Designing a small helical binder against RimM

A proline in a loop of RimM, a ribosome maturation factor from Eubacteriaceae, offers a rigid, nonpolar ring for a binder to rest against. Nearby lie leucines, isoleucines and a few acidic side chains. Our binder has 87 residues and meets this surface mainly with its first helix.

Target sequence: MEKFLRVGKIINVHGIKGEVKILPLTDHIERFFTLKIVYLEKESFNRLLTIQNIRIHKNLVLVKFKEITTRDQAEKLKDSFIDIRREDAIKLSKDQYFISDLIGVLVYSIQGKKIGIIKEVLQIAPTDIYVIDIGDREILVPALKEIFQEIDIYKKIAKADIPKDLMNL

Starting binder: NKKERRNRQIIKAYIYYIKIEYEKIDDDDDDEEEDIREMIEEFFKNILKKMSPEEVIRIVEEELKNFNDPKLAEKILKILKKIIEKQ

Predicted complex (target, then binder):
Amino acid sequence: MEKFLRVGKIINVHGIKGEVKILPLTDHIERFFTLKIVYLEKESFNRLLTIQNIRIHKNLVLVKFKEITTRDQAEKLKDSFIDIRREDAIKLSKDQYFISDLIGVLVYSIQGKKIGIIKEVLQIAPTDIYVIDIGDREILVPALKEIFQEIDIYKKIAKADIPKDLMNL
Amino acid sequence: NKKERRNRQIIKAYIYYIKIEYEKIDDDDDDEEEDIREMIEEFFKNILKKMSPEEVIRIVEEELKNFNDPKLAEKILKILKKIIEKQ
């Protein structure tokens, strides 16, 4: 039974602050946006890295790892494979959200307090905006991983760290 | 009214999005700067289909008054005004 799934290969570096270019080994490259922790494999070397930022450029995924802060550090990662745990692979396959799956999702703060319910999704490029009914009013929150840290469309719950500025009218 | 309040909230949400995405780029990487510029342009093109330029400028200027990054605030306004000039 395989515990890991290979999803990409680091083929080059980008910039001076340690960003890397990843060639995806999966058909749905947009699913990279849901990954937080990945394993790098190069020869006998294994390393756990935390994704800080992801963006897609054409057919490549550009990633900033929290632990990699310089170009020299990033250069050492070239030709490494990106692996994820089986449980994260299941989450990746489930991270394509239809609007209908998001409607009715109950949003909690990271402290566990109920915030409200997603009632509408505004598809304004480049990002979607979730309209959340909080009882007496609505708030509009961009679909950022930094805010919506967990979304489970089967349980109809999400954990979010919504900034105060977006909670206010 | 409700429509004006929602329009303000849309712009407010998107300005927050821009802030987060801009914090992720390298200062010395021109390709990442161009990606951010394209992102800002795409949003303003779409929002200007729904809102008057005068309303958009007013809301954006208001939201940027307390912005902790004056260089990004200036960049956002410059991009918005340039798009409006092309219309």
């Amino acid at each position: 039974m395989e515990k890991f799934l290979r999803v990409g290969k680091i083929i080059n570096v980008h910039g001076i602050k340690g960003e890397v270019k990843i060639l995806p080994l999966t058909d749905h490259i947009e699913r990279f946006f849901t990954l937080k922790i990945v394993y790098l494999e190069k020869e006998s070397f294994n390393r756990l890295l935390t994704i800080q930022n992801i963006r897609i450029h054409k057919n490549l995924v550009l990633v900033k790892f929290k632990e990699i802060t310089t170009r020299d550090q990033a250069e050492k990662l070239k030709d490494s494979f990106i692996d994820i745990r089986r449980e994260d692979a299941i989450k990746l396959s489930k991270d394509q959200y239809f609007i209908s799956d998001l409607i009715g999702v109950l949003v909690y703060s990271i402290q566990g307090k109920k915030i409200g319910i997603i009632k509408e999704v505004l598809q304004i490029a480049p990002t979607d905006i979730y309209v959340i009914d909080i009882g007496d009013r609505e708030i509009l929150v961009p679909a950022l991983k930094e805010i919506f840290q967990e979304i489970d469309i089967y349980k109809k719950i999400a954990k979010a760290d919504i900034p105060k500025d977006l909670m206010n009218l | 009214n409700k429509k004006e309040r929602r329009n303000r909230q849309i712009i407010k949400a998107y300005i927050y999005y821009i802030k987060i995405e801009y914090e992720k780029i390298d200062d010395d990487d021109d390709d990442e700067e161009e990606d951010i510029r394209e992102m800002i342009e795409e949003f303003f093109k779409n929002i200007l289909k729904k809102m008057s330029p005068e309303e958009v400028i007013r809301i954006v200027e208001e939201e940027l008054k307390n912005f902790n990054d004056p260089k990004l605030a200036e960049k956002i306004l410059k991009i918005l005004k340039k798009i409006i000039e092309k219309q």

Every structure and every change in binding here is computed, not measured. Each candidate is compared with the running best, initially the starting design. Mutated residues always belong to the binder, and the partners they touch to the target.

The first candidate changes Arg8 to His and Glu42 to Phe, both without steady contacts, and Phe43 to Leu, where the ring lies against Ile124. It ranks about the same. His8 reaches Leu169 and both new second-helix residues meet the loop proline, Pro126, but binder Met39 leaves it, so gains and losses may cancel.

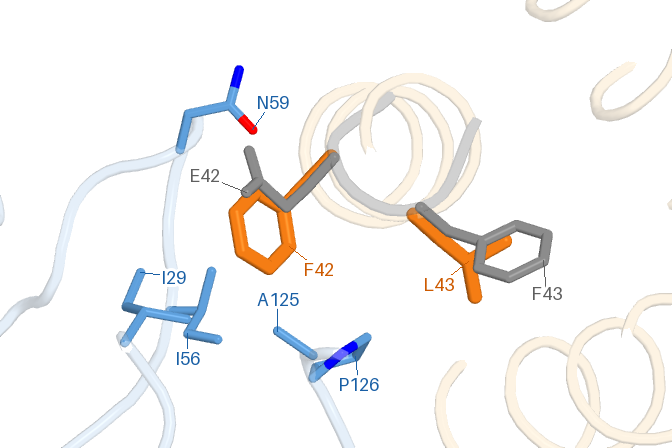
Glu42 to Phe and Phe43 to Leu near target Ala125 and Pro126, with old side chains gray, new ones orange and target residues blue. Dashes in these pictures mark polar contacts in a single prediction; the text counts only contacts that most of the models share.

Next come Arg5 to Lys, Gln9 to Lys, Lys24 to Arg and Glu32 to Asp. Arg5 touches Leu169, Gln9 touches Leu140 and hydrogen-bonds to the Glu138 backbone, Lys24 forms a salt bridge with Glu146, and Glu32 is free. Predicted binding is far weaker. Lys5 loses its contact, yet the hydrogen bond and salt bridge survive, leaving so large a drop poorly explained.

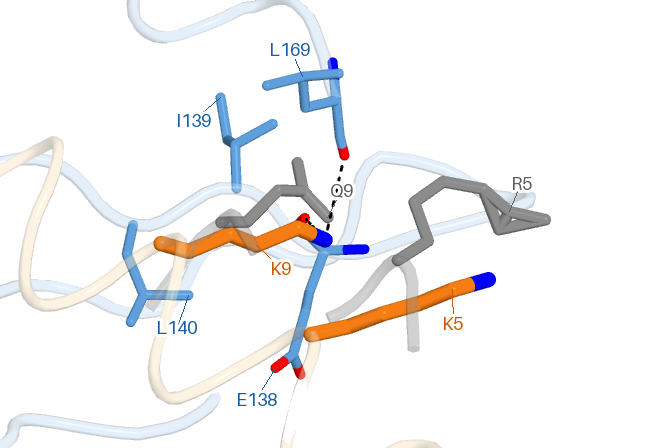
Gln9 to Lys and Arg5 to Lys beside target Glu138, Leu140 and Leu169.

Ala13 sits against Ile129, and Asp31 grazes His14. Ala13 to Gly and Asp31 to Glu are tried with Lys24 to Arg and Glu32 to Asp. This candidate ranks far worse and has no reliable placement on the target. Glycine removes a packing methyl group and tends to destabilize helices, which may contribute.

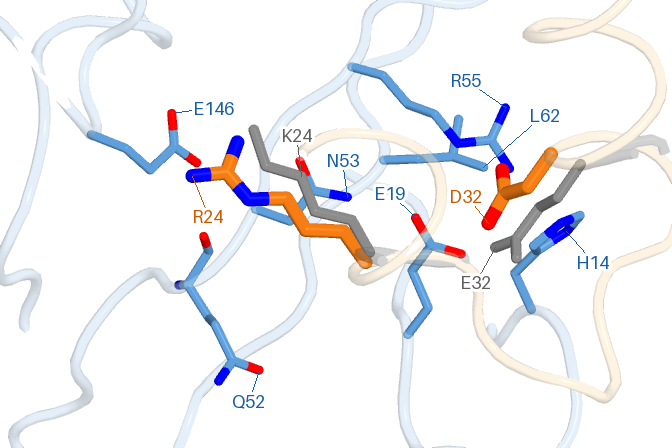
Glu32 to Asp and Lys24 to Arg, with target His14, Arg55 and Glu146.

Now take Arg6 to Leu, Tyr17 to His, Ile20 to Val and, at an unengaged position, Glu42 to Ile. Arg6 pairs with Glu120 and Glu138; Tyr17 covers Pro126, Thr127, Pro142 and Leu144; Ile20 touches Leu144 and Glu146. The result ranks far worse. Val20 keeps its partners, but Leu6 trades the salt bridges for Leu140 and His17 misses both prolines. Either loss could matter.

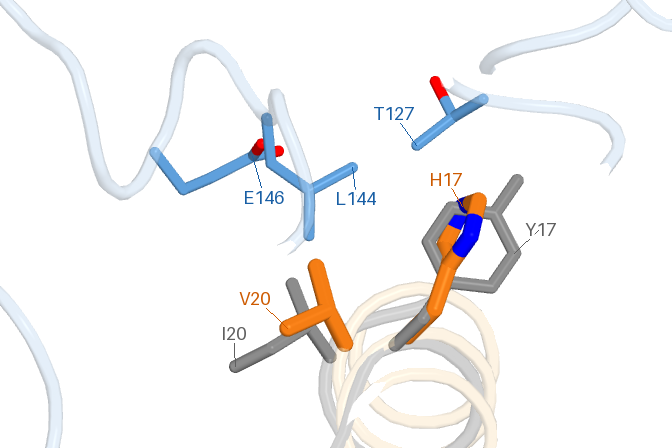
Tyr17 to His and Ile20 to Val near target Thr127, Leu144 and Glu146.

Tyr14 rests on Pro126 and Thr127. Tyr14 to Ser comes with Arg6 to His and Ala13 to His, at the positions facing the glutamate pair and Ile129. Predicted binding weakens greatly, and the pose is uncertain. Lost ring packing, lost charge and crowding at position 13 are all plausible causes.

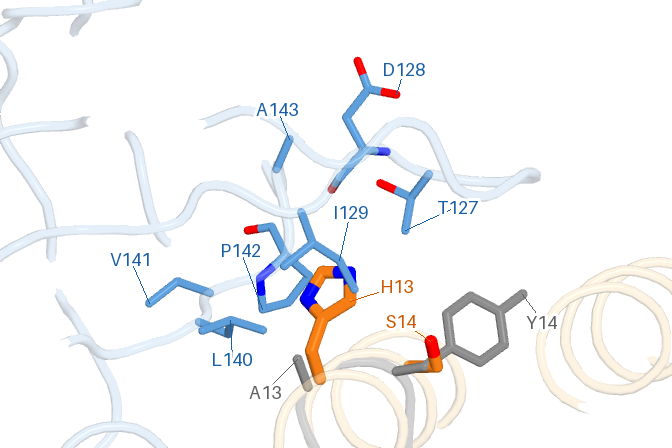
Ala13 to His and Tyr14 to Ser near target Thr127, Ile129 and Pro142.

Tyr16 lies against a nonpolar patch of Leu144, Ile147, Pro163 and Leu166. Tyr16 to Phe is combined with Arg5 to His, Arg6 to Leu and Lys24 to Leu. The combination ranks far worse, with no trustworthy pose. Removing the salt bridges at both ends of the helix seems a likelier cause than removing a hydroxyl.

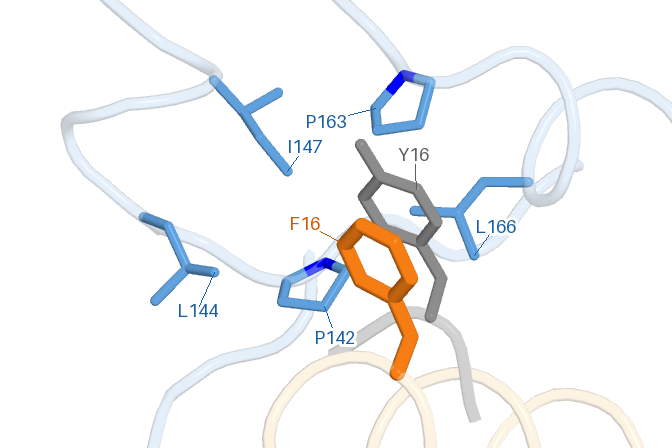
Tyr16 to Phe among target Leu144, Ile147, Pro163 and Leu166.

Lys12 hydrogen-bonds to the backbones of Asp165 and Asn168. Lys12 to Arg joins Tyr16 to Ile and, at positions without steady partners, Asp29 to Glu and Glu32 to Asn. Predicted binding is weaker. Arg12 keeps the Asp165 bond and reaches Leu166 and Leu169, while Ile16 retains only Leu166. Thinner packing may contribute, especially as binder Met39 and Phe43 also leave the proline's loop.

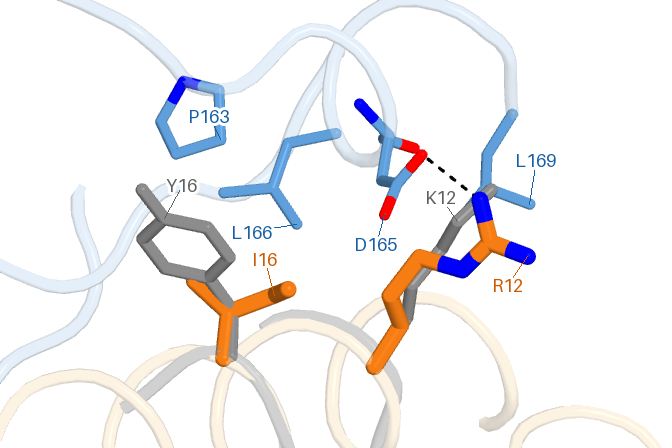
Lys12 to Arg and Tyr16 to Ile beside target Pro163, Asp165, Leu166 and Leu169.

Another candidate makes Ala13 to Trp, opposite Ile129, along with Asp27 to Tyr, Asp28 to Phe and Asp35 to His. Of these aspartates only Asp35 touches the target, brushing His57. It ranks far worse, and no dependable complex emerges. Tryptophan probably needs more room than the alanine's site offers.

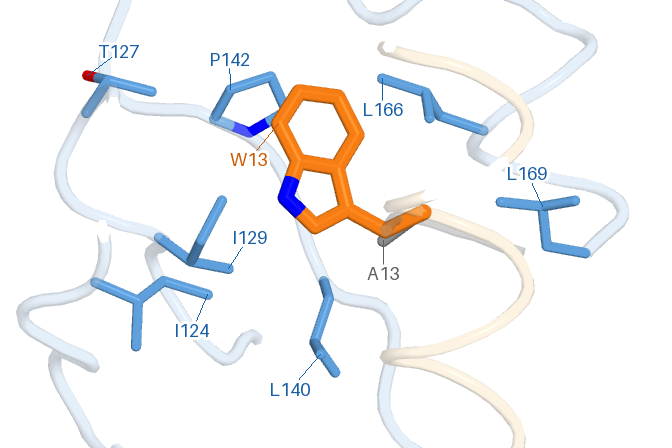
Ala13 to Trp among target Ile129, Leu140 and Pro142.

Tyr16 to Gln puts an amide on the nonpolar patch, accompanied by Asp26 to Asn, Asp27 to Asn and Glu42 to Arg at noncontacting positions. Predicted binding is essentially unchanged. Gln16 keeps Pro163 and Leu166 and hydrogen-bonds to Asp165, while binder Ile20 picks up Ile147. These contacts may compensate for the missing ring.

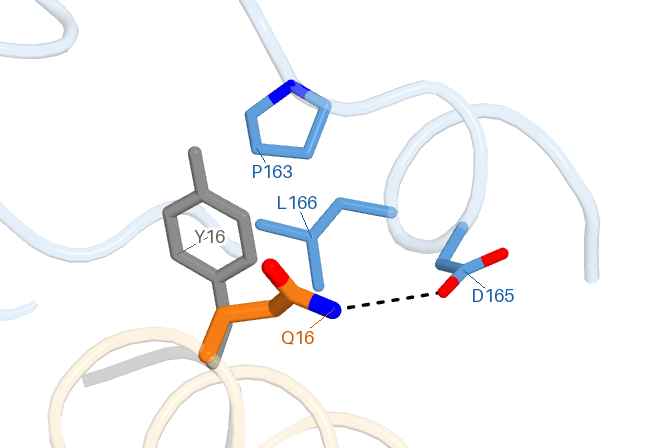
Tyr16 to Gln beside target Pro163, Asp165 and Leu166.

Consider Lys24 to Ala, Met39 to Ile and Phe43 to Leu, whose original partners are Glu146, Pro126 and Ile124, respectively. Here predicted binding is much weaker. Ala24 touches nothing, Ile39 moves to Leu23, and Leu43 takes up Pro126 as binder Tyr14 leaves it. Leu43 was tolerated earlier, so suspicion falls on the other two mutations.

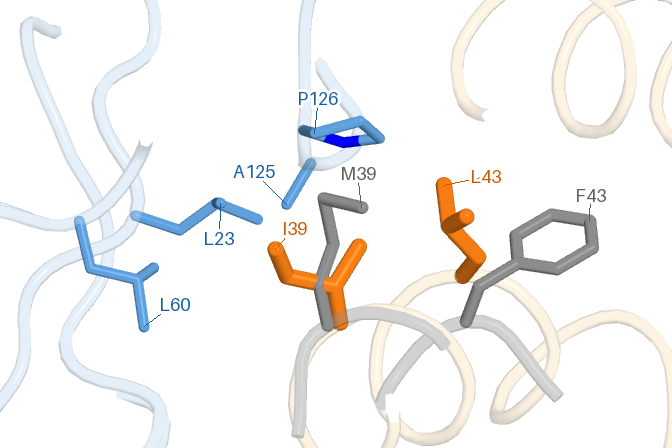
Met39 to Ile and Phe43 to Leu near target Leu23, Leu60 and Pro126.

Ile10 nestles against Leu122, Ile124 and Leu140, next to Gln9 and its backbone hydrogen bond. Gln9 to Phe and Ile10 to Leu, with Asp26 to Lys in the binder's loop, leave the ranking about level. Phe9 spreads over Ile139, Leu140 and Met167 through Leu169, perhaps repaying the lost bond, and Leu10 exchanges Leu122 for Ile129.

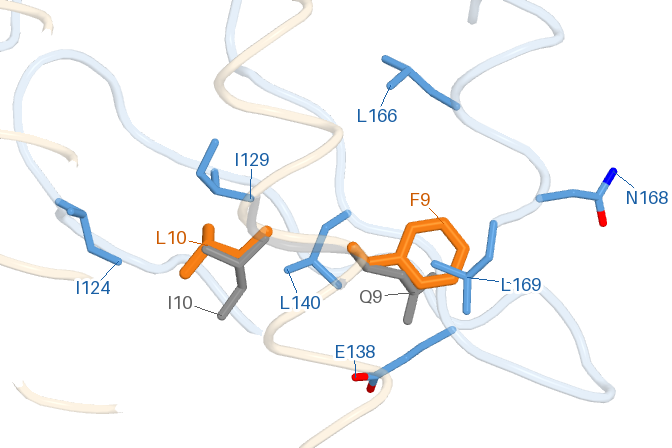
Gln9 to Phe and Ile10 to Leu near target Ile124, Ile129, Leu140 and Leu169.

The following set is Gln9 to Leu, Tyr14 to Phe, Glu21 to Asp and Glu32 to Lys. Glu21 sits near the like-charged Glu146, and Tyr14 on the proline's loop. Predicted binding hardly moves. Leu9 keeps Leu140, Phe14 keeps Pro126, and Asp21 hydrogen-bonds to Asn59. Binder Arg5 takes over bonding to the Glu138 backbone, possibly covering for the glutamine.

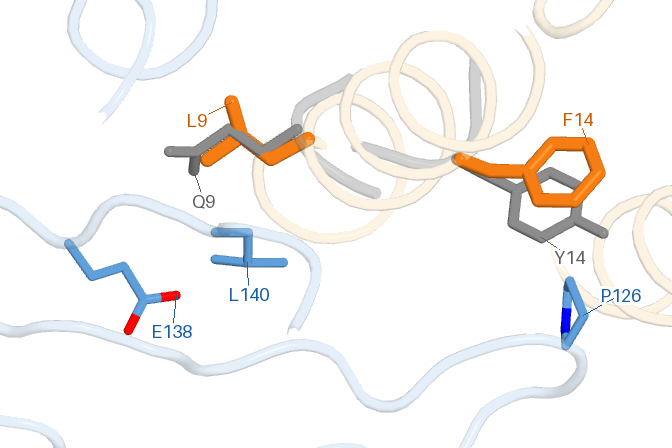
Gln9 to Leu and Tyr14 to Phe with target Pro126, Glu138 and Leu140.

Gln9 to Leu returns with Glu32 to Asp and Lys24 to Leu, at the position paired with Glu146. This one ranks worse. Leu24 instead meets His14 and Arg55, Asp32 pairs with target Lys21, and binder Tyr16 loses Leu144 and Ile147. The new contacts apparently fail to make up for the loosened hold around Glu146.

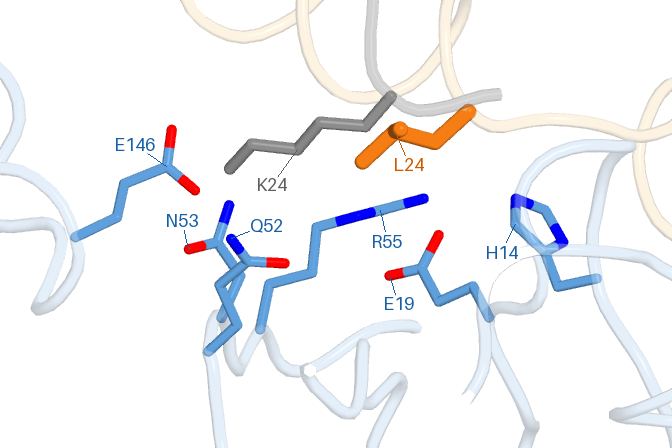
Lys24 to Leu, with target His14, Arg55 and Glu146.

Ala13 to Tyr, Tyr16 to Phe, Lys24 to Leu and Glu32 to Tyr together alter the residues facing Ile129, the nonpolar patch and Glu146, plus a free position. Predicted binding is far weaker, without a credible pose. Both smaller and larger replacements for Ala13 have now fared this way, suggesting a close fit, though none is tested alone.

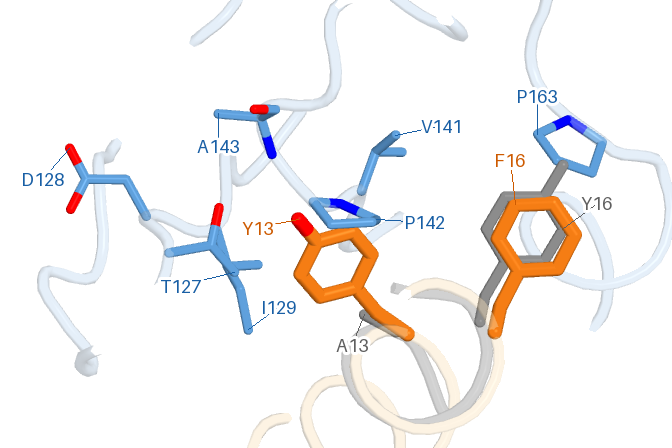
Ala13 to Tyr and Tyr16 to Phe near target Ile129, Pro142 and Pro163.

Ile10 to Val shortens the side chain against Leu122, Ile124 and Leu140. With it come Glu42 to Leu, at a free position, and Lys50 to Glu, where the lysine skims Ile124. The candidate ranks much the same. Val10 keeps only Leu140, and Leu42 finds Ala125, which may offset the loss.

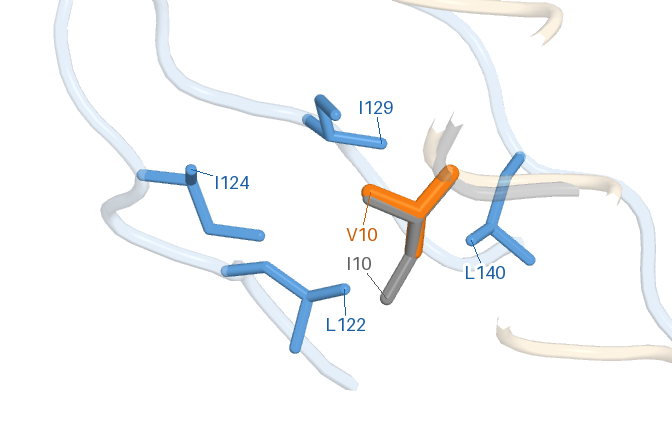
Ile10 to Val among target Leu122, Ile124, Ile129 and Leu140.

Tyr17 to Phe removes the hydroxyl from the ring touching Pro126, Thr127, Pro142 and Leu144. Asp26 to Asn and Ile79 to Val change residues without steady target contacts. Predicted binding is stronger, and all three mutations enter the running best. Phe17 keeps the same partners, so contacts alone do not explain the gain. A ring with no hydroxyl to bury may suit this largely nonpolar site, whereas the smaller, polar histidine covered less of it.

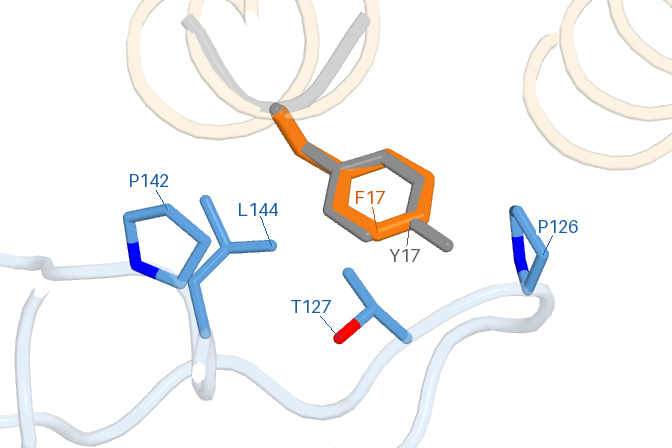
Tyr17 to Phe against target Pro126, Thr127, Pro142 and Leu144.

On this background come Arg5 to Ile, Lys12 to Arg, Glu21 to Gln and Lys50 to Arg. Arg5 bonds to the Leu169 backbone but lies near the like-charged Arg137, and Lys12 engages Asp165 and Leu169. Glu21 and Lys50 only brush Leu144 and Ile124, respectively. The candidate ranks better and becomes the running best. Arg12 packs against Leu166 and Leu169 and bonds to the Asn168 backbone, Gln21 bonds to Asn59, Ile5 grazes Leu169, and Arg50 is free. These polar contacts and reduced repulsion may help, but Arg12 also appeared in a lower-ranked candidate, and no mutation can take sole credit.

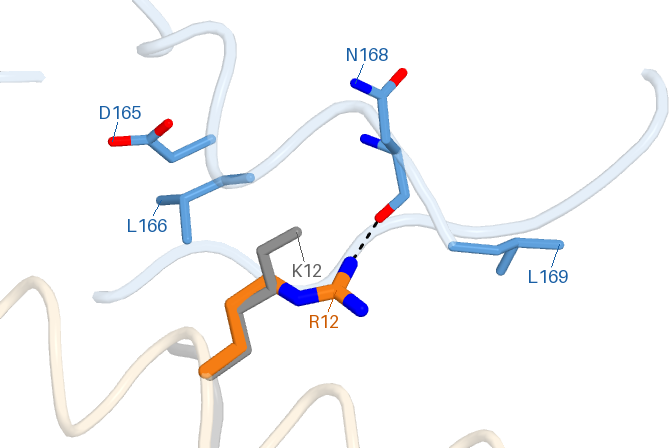
Lys12 to Arg beside target Asp165, Leu166, Asn168 and Leu169.

This design, carrying both accepted sets of mutations, is the overall best. It ranks far better than the start, and its interface is predicted with confidence.

Final binder: NKKEIRNRQIIRAYIYFIKIQYEKINDDDDDEEEDIREMIEEFFKNILKRMSPEEVIRIVEEELKNFNDPKLAEKILKVLKKIIEKQ

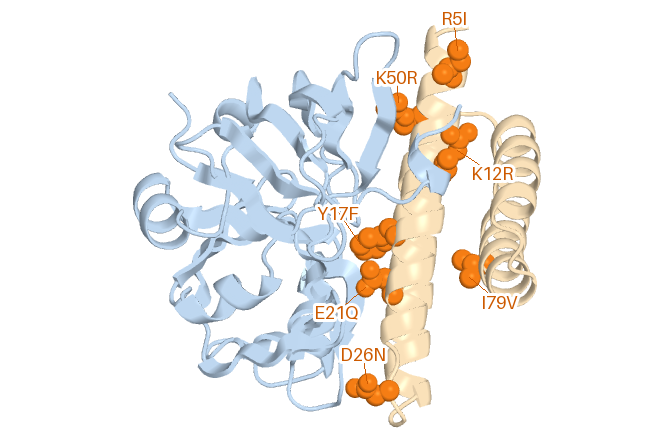
The final complex, with the target pale blue, the binder pale orange and side chains that differ from the start as orange spheres.

The predictions favor a helix with a nonpolar middle and positive charges toward either end. On the binder, that means alanine at 13 against target Ile129 and Pro142, phenylalanine at 17 between the target's prolines, an aromatic ring at 14 on Pro126, and aliphatic side chains at 10 and 20. Binder Arg6 pairs with target Glu120 and Glu138, Lys24 pairs with Glu146, and Arg12 lies along the target's C-terminal end. Position 16 accommodates tyrosine or a hydrogen-bonding glutamine, and position 9 glutamine or a large nonpolar residue. From the second helix, Met39 adds packing against target Pro126.

The computed rankings argue against resizing binder Ala13, putting histidine at 17, or replacing Arg6 or Lys24, even with arginine in the latter case. Each of these warnings rests on mutations made in groups.